Side Chains at a Nanobody Interface

The starting design is a 116-residue nanobody that sits against the C-terminal stretch of its target, a DNA primase/nucleoside triphosphatase C-terminal domain-containing protein from an unclassified Arthrobacter. However plausible, all structures and binding effects here are computed, not measured.

Target sequence: MSAPNHRQFLSECLERVPAKQPGLSDDELYGLYLSWCLLNARKPGPIASLWAAVRQEGYLQQHRGGRTEWPDLCMTGPAAVDYILASRPSLL

Starting binder: EVQLVESGGGLVQPGRSLTLSCAASGFTLENKFAGWYRQAPGKQRELVAAILKGDTRYADSVKGRFTISRDNAKNSIYLQMNSLRPEDTALYYCAAEVFSEDVDYWGQGTQVTVSS

Predicted structure:
């Protein structure tokens, strides 16, 4: 189900933008979720629950090289800053 | 071609202020991570300030004295540096992350020297 934590994550960490290529990847979205969980002192739920919540929102999806991308989403919020700094060694 | 160009560095006395500018060309800064880094001789490069949309992050050593901002119309970020100290002396770099290209861009740097 759409637990309050998933809705809060989606509303705080994602923003809709004009569609772009390549879109936000599954790996980036999951990493952002983990960063949000860490920032908010919450245990991450099962990855399948996250994907169920994301699918409920009706975001634009594309498949590229066997992976799902989200062309109309970009990262925002303090958890996104934490994720970027942690995931890009050249930026540390 | 993709470039980040810093300007505004110089020699200033302690306690004074400077504003650094970083102009991007060849790509758009809006909705992208951008930041200021600095490197003093013999030290590792360190994050000074970062911005992603409306969210900012600062190194503890500059908090309350430095302010990062972005002007999307000018495709630029800025670093307002107040109450400068000798330990702020460094080469200051602008950097931006471009997720869609999986590439980080860096400027060549602008020198800030704080000395009596």
């Amino acid at each position: 189900m759409s637990a309050p934590n998933h809705r809060q994550f989606l509303s705080e960490c994602l923003e809709r933008v004009p569609a772009k290529q390549p879109g936000l990847s599954d790996d980036e979205l999951y990493g952002l979720y983990l960063s949000w969980c860490l920032l908010n002192a919450r245990k991450p739920g099962p990855i399948a629950s996250l994907w169920a919540a994301v699918r409920q929102e009706g975001y634009l999806q594309q498949h590229r090289g066997g992976r799902t991308e989200w062309p109309d989403l970009c990262m925002t919020g303090p958890a996104a800053v934490d994720y970027i700094l942690a995931s890009r060694p050249s930026l540390l | 071609e993709v470039q980040l160009v810093e300007s505004g560095g110089g020699l200033v006395q302690p306690g004074r202020s400077l504003t650094l500018s970083c102009a991007a060309s060849g790509f758009t800064l809006e909705n992208k991570f951008a930041g200021w880094y600095r490197q003093a001789p013999g030290k590792q490069r360190e994050l000074v300030a970062a911005i992603l949309k409306g969210d900012t992050r600062y190194a503890d050593s500059v908090k309350g004295r430095f302010t990062i901002s972005r002007d999307n119309a000018k495709n630029s970020i800025y670093l307002q540096m107040n109450s400068l100290r000798p330990e702020d002396t460094a080469l200051y770099y602008c950097a931006a992350e471009v997720f869609s290209e999986d590439v980080d861009y860096w400027g060549q740097g602008t020198q800030v020297t704080v000395s009596s």

Numbering is sequential along each chain, without an antibody scheme. The binder's Phe33 in CDR1, Leu52 in CDR2, Phe99 in CDR3 and several framework residues cover a hydrophobic target surface of Met75, Ala80, Val81, Ile84, Leu85 and Leu91. Salt bridges join binder Lys53 to target Glu15, binder Arg57 to target Asp82, and binder Glu97 and Asp102 to target Arg88. Each design is built on and compared with the best so far, the incumbent.

Problem. Is F99L worth making in the binder?

Solution. Not for binding; no real difference is expected. In CDR3, Phe99 rests against target Met75 and Ile84, whereas the smaller leucine finds no steady contact. The aromatic ring therefore seems to contribute little in this setting. The start remains the incumbent.

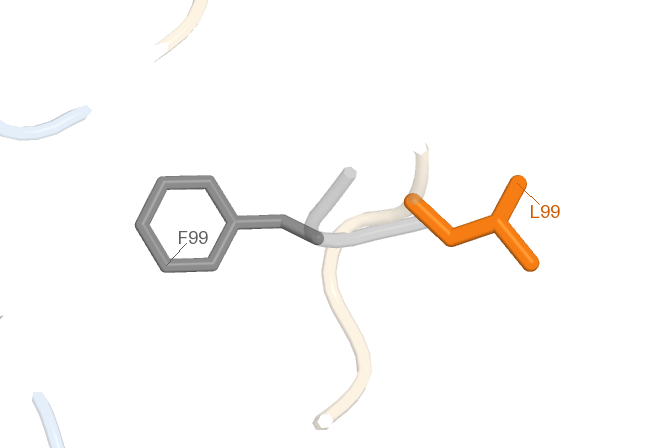
F99L, with the old binder laid onto the new pose and no target residue near enough to draw; close-ups show old side chains gray, new ones orange and target residues blue. Each close-up shows one of several predicted models, with close polar atoms joined by dashes; the text goes by what most predictions agree on, which may be fewer bonds.

Problem. What does L52V do to binding?

Solution. It is predicted to impair binding. Leu52 in CDR2 lies against Ala80 and Val81 on a target helix, and with valine the complex cannot be placed reliably. Valine is also hydrophobic, but it is shorter and branches nearer the backbone, so it may lack the reach. Leucine stays.

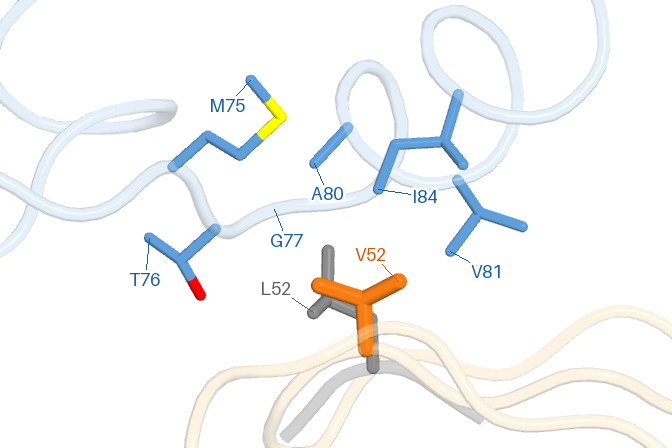
L52V beside target Ala80, Val81 and Ile84.

Problem. Would dropping S100V from the panel mean missing a better binder?

Solution. No, it is expected to bind about the same. Ser100 in CDR3 leans on Pro22 in a target loop, which valine only grazes. Extra hydrophobic surface apparently earns nothing at this edge, and the incumbent stands.

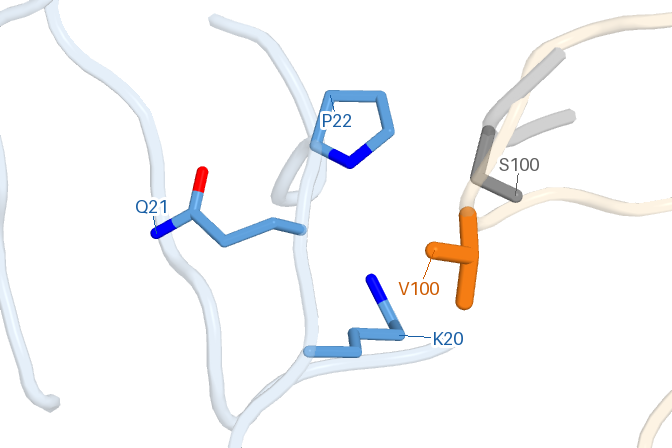
S100V near target Lys20, Gln21 and Pro22.

Problem. Consider N31G for the binder. Is it worth it?

Solution. Not for affinity, which is predicted to hold level. Removing this CDR1 side chain gives up a contact with target Cys74, while elsewhere binder Asp55 picks up target Pro78. Either the asparagine matters little or the two effects offset. The change is not kept.

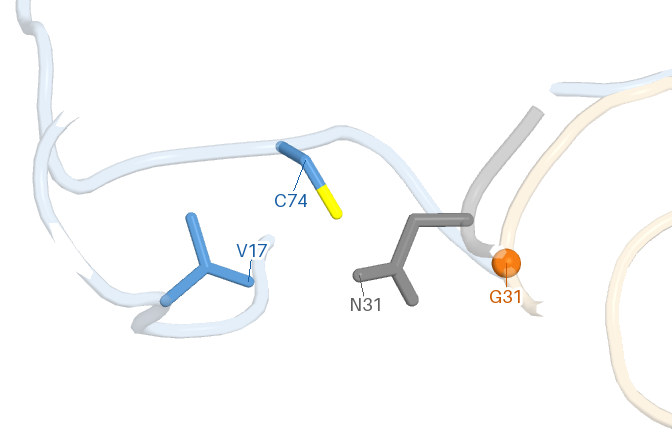
N31G with target Val17 and Cys74.

Problem. How does R57N+S100W affect binding?

Solution. It weakens predicted binding and is set aside. Arg57 in CDR2 lies along target Val81 and pairs with Asp82, while binder Ser100 meets target Pro22. The new pose is uncertain. Short, neutral asparagine cannot make that salt bridge, and tryptophan may crowd the loop, so either could be responsible.

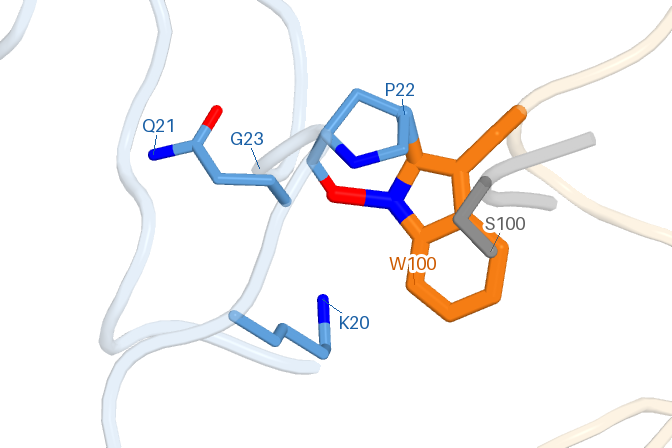
S100W beside target Lys20, Gln21, Pro22 and Gly23.

Problem. If we skip F33P+S100E, do we miss a better binder?

Solution. No, skip it; computed binding declines sharply. Phe33 spans target Ile84, Leu85 and Leu91, in the middle of the hydrophobic surface. Proline offers far less side chain and constrains the backbone, while glutamate brings a charge to the position facing target Pro22. No dependable pose emerges, and this pair alone cannot apportion the loss.

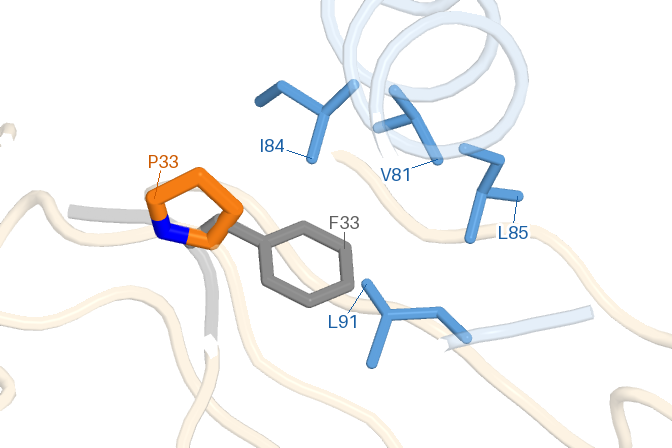
F33P facing target Val81, Ile84, Leu85 and Leu91.

Problem. Would F33P+K53R be worthwhile?

Solution. Probably not; binding is predicted to fall steeply. Lys53 in CDR2 pairs with target Glu15 and touches Cys74 and Thr76. Arginine preserves that charge, which makes the loss of the binder's Phe33 ring the likelier cause. With two changes and an unsettled pose, that remains an inference.

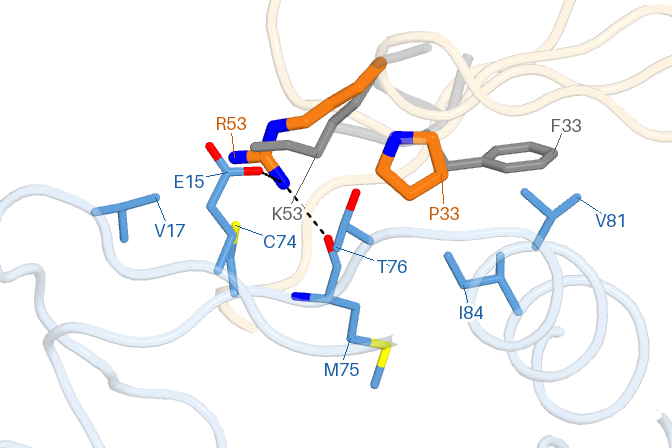
F33P+K53R with target Glu15, Cys74, Thr76, Val81 and Ile84.

Problem. What happens to binding with K53L+D55L?

Solution. It is expected to suffer badly. In the incumbent's CDR2, Lys53 bridges to target Glu15, and Asp55 hydrogen-bonds to the backbone of target Gly77. Leucine side chains can do neither job. The binder has no well-defined placement afterwards, but the result suggests that at least one of these positions needs its polar group.

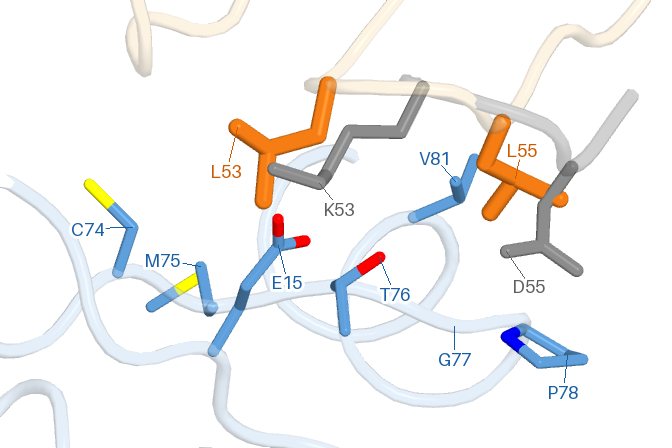
K53L+D55L near target Glu15, Cys74, Thr76, Gly77 and Pro78.

Problem. Would leaving out N31K+R57M cost us a better binder?

Solution. No, leave it out; modelled binding is far weaker. Lysine puts a long, charged chain where Asn31 meets target Cys74. Methionine might still cover target Val81, but it cannot replace arginine's salt bridge to Asp82. The geometry is too doubtful to tell which matters more, and the start is still the incumbent.

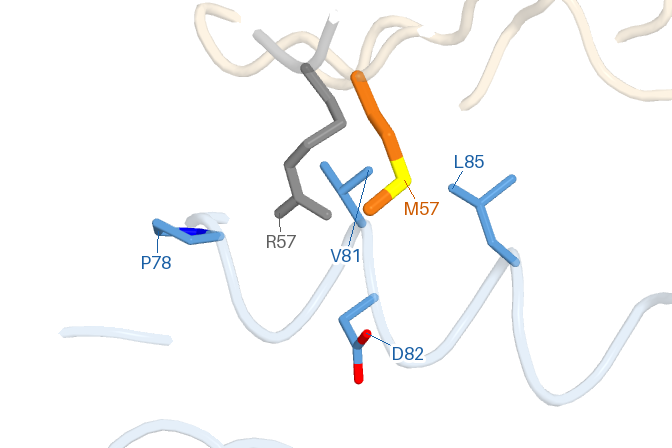
R57M beside target Pro78, Val81, Asp82 and Leu85.

Problem. Is there a case for R57F+S100N?

Solution. Probably not; a fall in binding is predicted. Asparagine is a modest change opposite target Pro22, while phenylalanine removes the positive charge opposite target Asp82. The new contacts cannot be read with confidence. Still, three weaker pairs now share the loss of that charge, which hints at its importance.

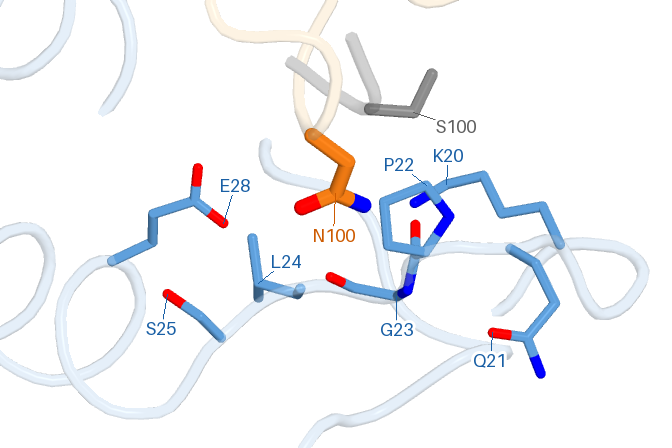
S100N, with the variant laid onto the earlier design's pose, near target Gln21, Pro22, Gly23 and Glu28.

Problem. What does E97V do to binding?

Solution. It greatly enhances predicted binding, and this design becomes the incumbent. Glu97 in CDR3 forms a salt bridge with target Arg88 and presses against both Arg88 and Leu91. Valine retains only the packing with Arg88. Elsewhere, binder Phe99 reaches target Glu28 and binder Trp106 gains a hydrogen bond to target Ser90, while binder Asp104 leaves target Leu91.

Giving up a salt bridge can pay when the charge sits beside a hydrophobic patch. Burying a carboxylate means stripping away its water, and valine probably fills this space without that cost.

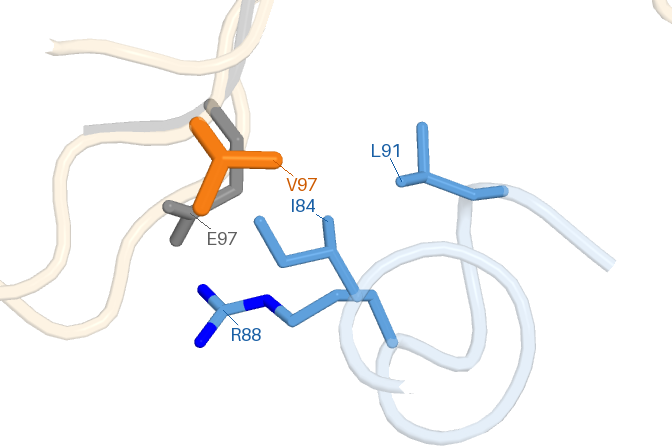
E97V among target Ile84, Arg88 and Leu91.

Problem. With Val97 in place, would dropping D102L mean missing a better binder?

Solution. No, drop it; binding is expected to decline. Asp102 in CDR3 makes a salt bridge to target Arg88, which leucine scarcely reaches. Binder Trp106 loses its bond to target Ser90, although binder Val97 gains target Leu91. Here removing an acid seems to sacrifice a charge pair with little packing in return.

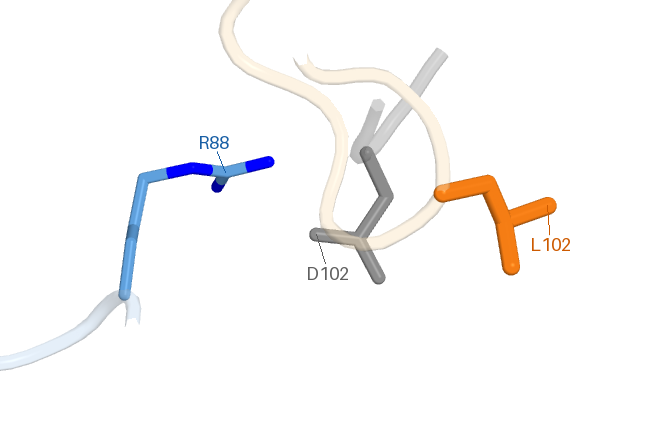
D102L next to target Arg88.

Problem. Is R57S worth adding to the incumbent?

Solution. Probably not; a large loss of binding is predicted. Serine forfeits the bridge to target Asp82 and hardly brushes Val81. Binder Lys53 also loses its packing against target Glu15, Cys74 and Thr76. New contacts from binder Phe33 to target Val81 and binder Val97 to target Leu91 do not compensate. This change isolates position 57, whose long, basic side chain appears to steady CDR2.

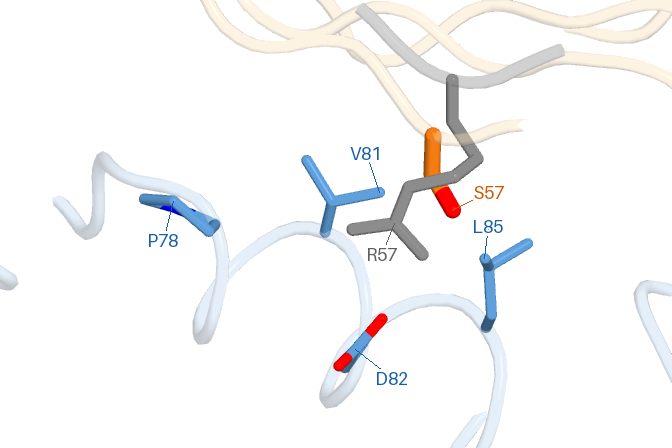
R57S opposite target Pro78, Val81, Asp82 and Leu85.

Problem. How does binding respond to R57K+F99L?

Solution. It is predicted to improve, and both changes join Val97 in the new incumbent. Lysine preserves arginine's contact with target Val81 and its bridge to Asp82. Leu99 holds target Met75 and Ile84 but releases Glu28. Binder Asp55 gains target Pro78, and binder Val97 gains target Ile84. Meanwhile, binder Tyr37 loses its hydrogen bond to the target's Leu91 backbone, and binder Lys53 stops packing against target Glu15 and Cys74.

Smaller side chains of similar character may let the loops settle more snugly. F99L alone makes no predicted difference in the starting design, but that background lacks Val97, so neither change can take sole credit.

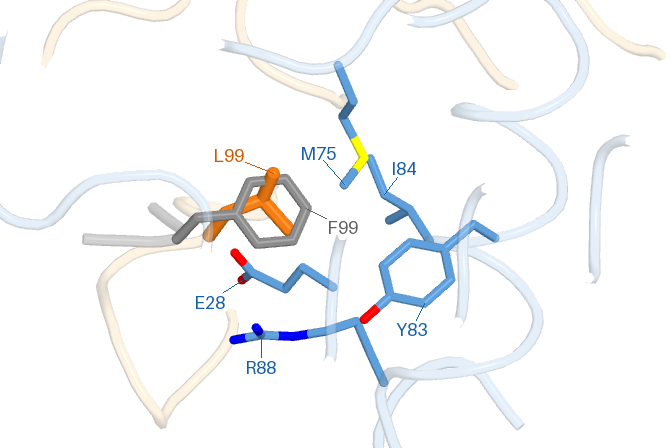
F99L among target Glu28, Met75, Tyr83, Ile84 and Arg88.

Problem. Would we overlook a better binder by omitting E101L?

Solution. No, modelled binding is about the same. Glu101 in CDR3 hydrogen-bonds to target Arg88 through its own backbone, whereas leucine has no lasting contact. Binder Asp102 now pairs with Arg88, and binder Tyr37 regains its bond to target Leu91, perhaps balancing the loss. The incumbent is unchanged.

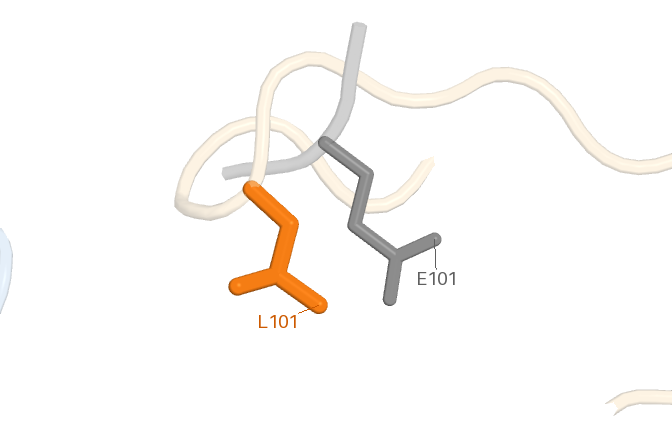
E101L, with no target residue close enough to draw.

Problem. Is S100G+D104Y worth making?

Solution. Probably not; binding is predicted to drop a long way. In the incumbent's CDR3, Asp104 bridges to target Arg88 and hydrogen-bonds to Ser90. Tyrosine lies against Arg88 and Leu91 but makes neither polar link, and glycine only skims target Pro22. Binder Val97 loses target Ile84 and Arg88, and binder Glu101 loses its backbone bond, though the links from binder Tyr37 and Asp102 return. The bulky ring may displace CDR3, or glycine may loosen it. Neither is kept.

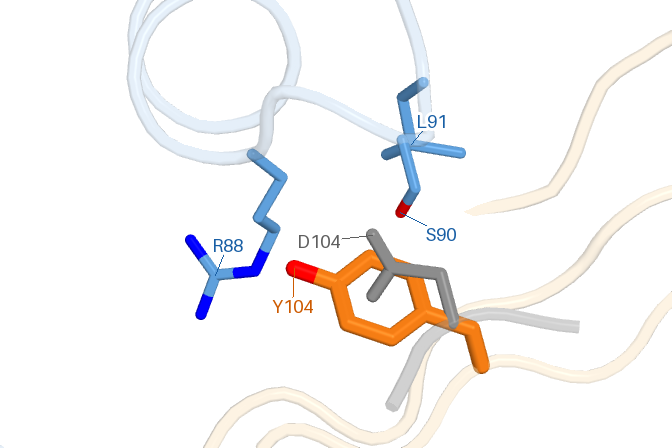
D104Y beside target Arg88, Ser90 and Leu91.

Problem. What does F33P do to binding by itself?

Solution. It severely impairs predicted binding. Phenylalanine covers target Ile84, Leu85 and Leu91, but proline reaches only Ile84. The effect spreads to the binder's CDR3, where Val97, Leu99 and Glu101 lose their holds on target Ile84, Met75 and Arg88 respectively, although Asp102 regains its salt bridge. Proline alone could thus plausibly explain both earlier pairs containing it.

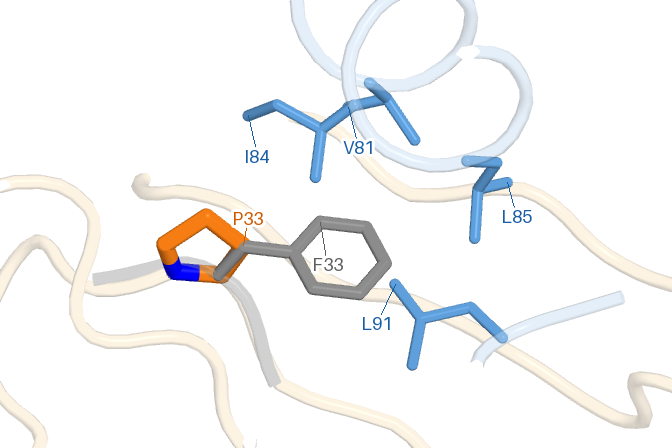
F33P against target Val81, Ile84, Leu85 and Leu91.

The best design of the series is R57K+E97V+F99L, which has a confidently modelled interface and is predicted to bind far better than the start.

Final binder: EVQLVESGGGLVQPGRSLTLSCAASGFTLENKFAGWYRQAPGKQRELVAAILKGDTKYADSVKGRFTISRDNAKNSIYLQMNSLRPEDTALYYCAAVVLSEDVDYWGQGTQVTVSS

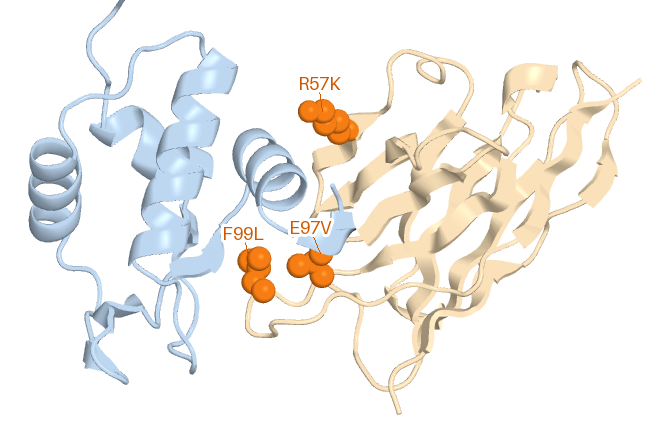
The whole final complex, with the target pale blue, the binder pale orange and the side chains of R57K+E97V+F99L as orange spheres.

Against this target, the predictions favor a hydrophobic centre. That means the binder's Phe33 ring over target Ile84, Leu85 and Leu91, a leucine at 52 to reach target Ala80 and Val81, and a small nonpolar residue at 97, where valine gives the largest computed gain. Leu99 suffices beside target Met75, and framework Tyr37, Leu47 and Trp106 complete the cover.

Around that centre, they favor matched polar groups: lysine or arginine at binder position 57 for target Asp82 and, on the evidence of paired changes, Lys53 for target Glu15, Asp55 for the target's Gly77 backbone, and Asp104 for target Arg88 and Ser90. Binder Asp102 is preferred to leucine, even though its salt bridge comes and goes. Positions 31, 100 and 101 tolerate the single changes tried, without benefit. The predictions argue against proline at 33, shortening Leu52, neutralizing position 57, and trading the rim's side-chain salt bridges for hydrophobic bulk.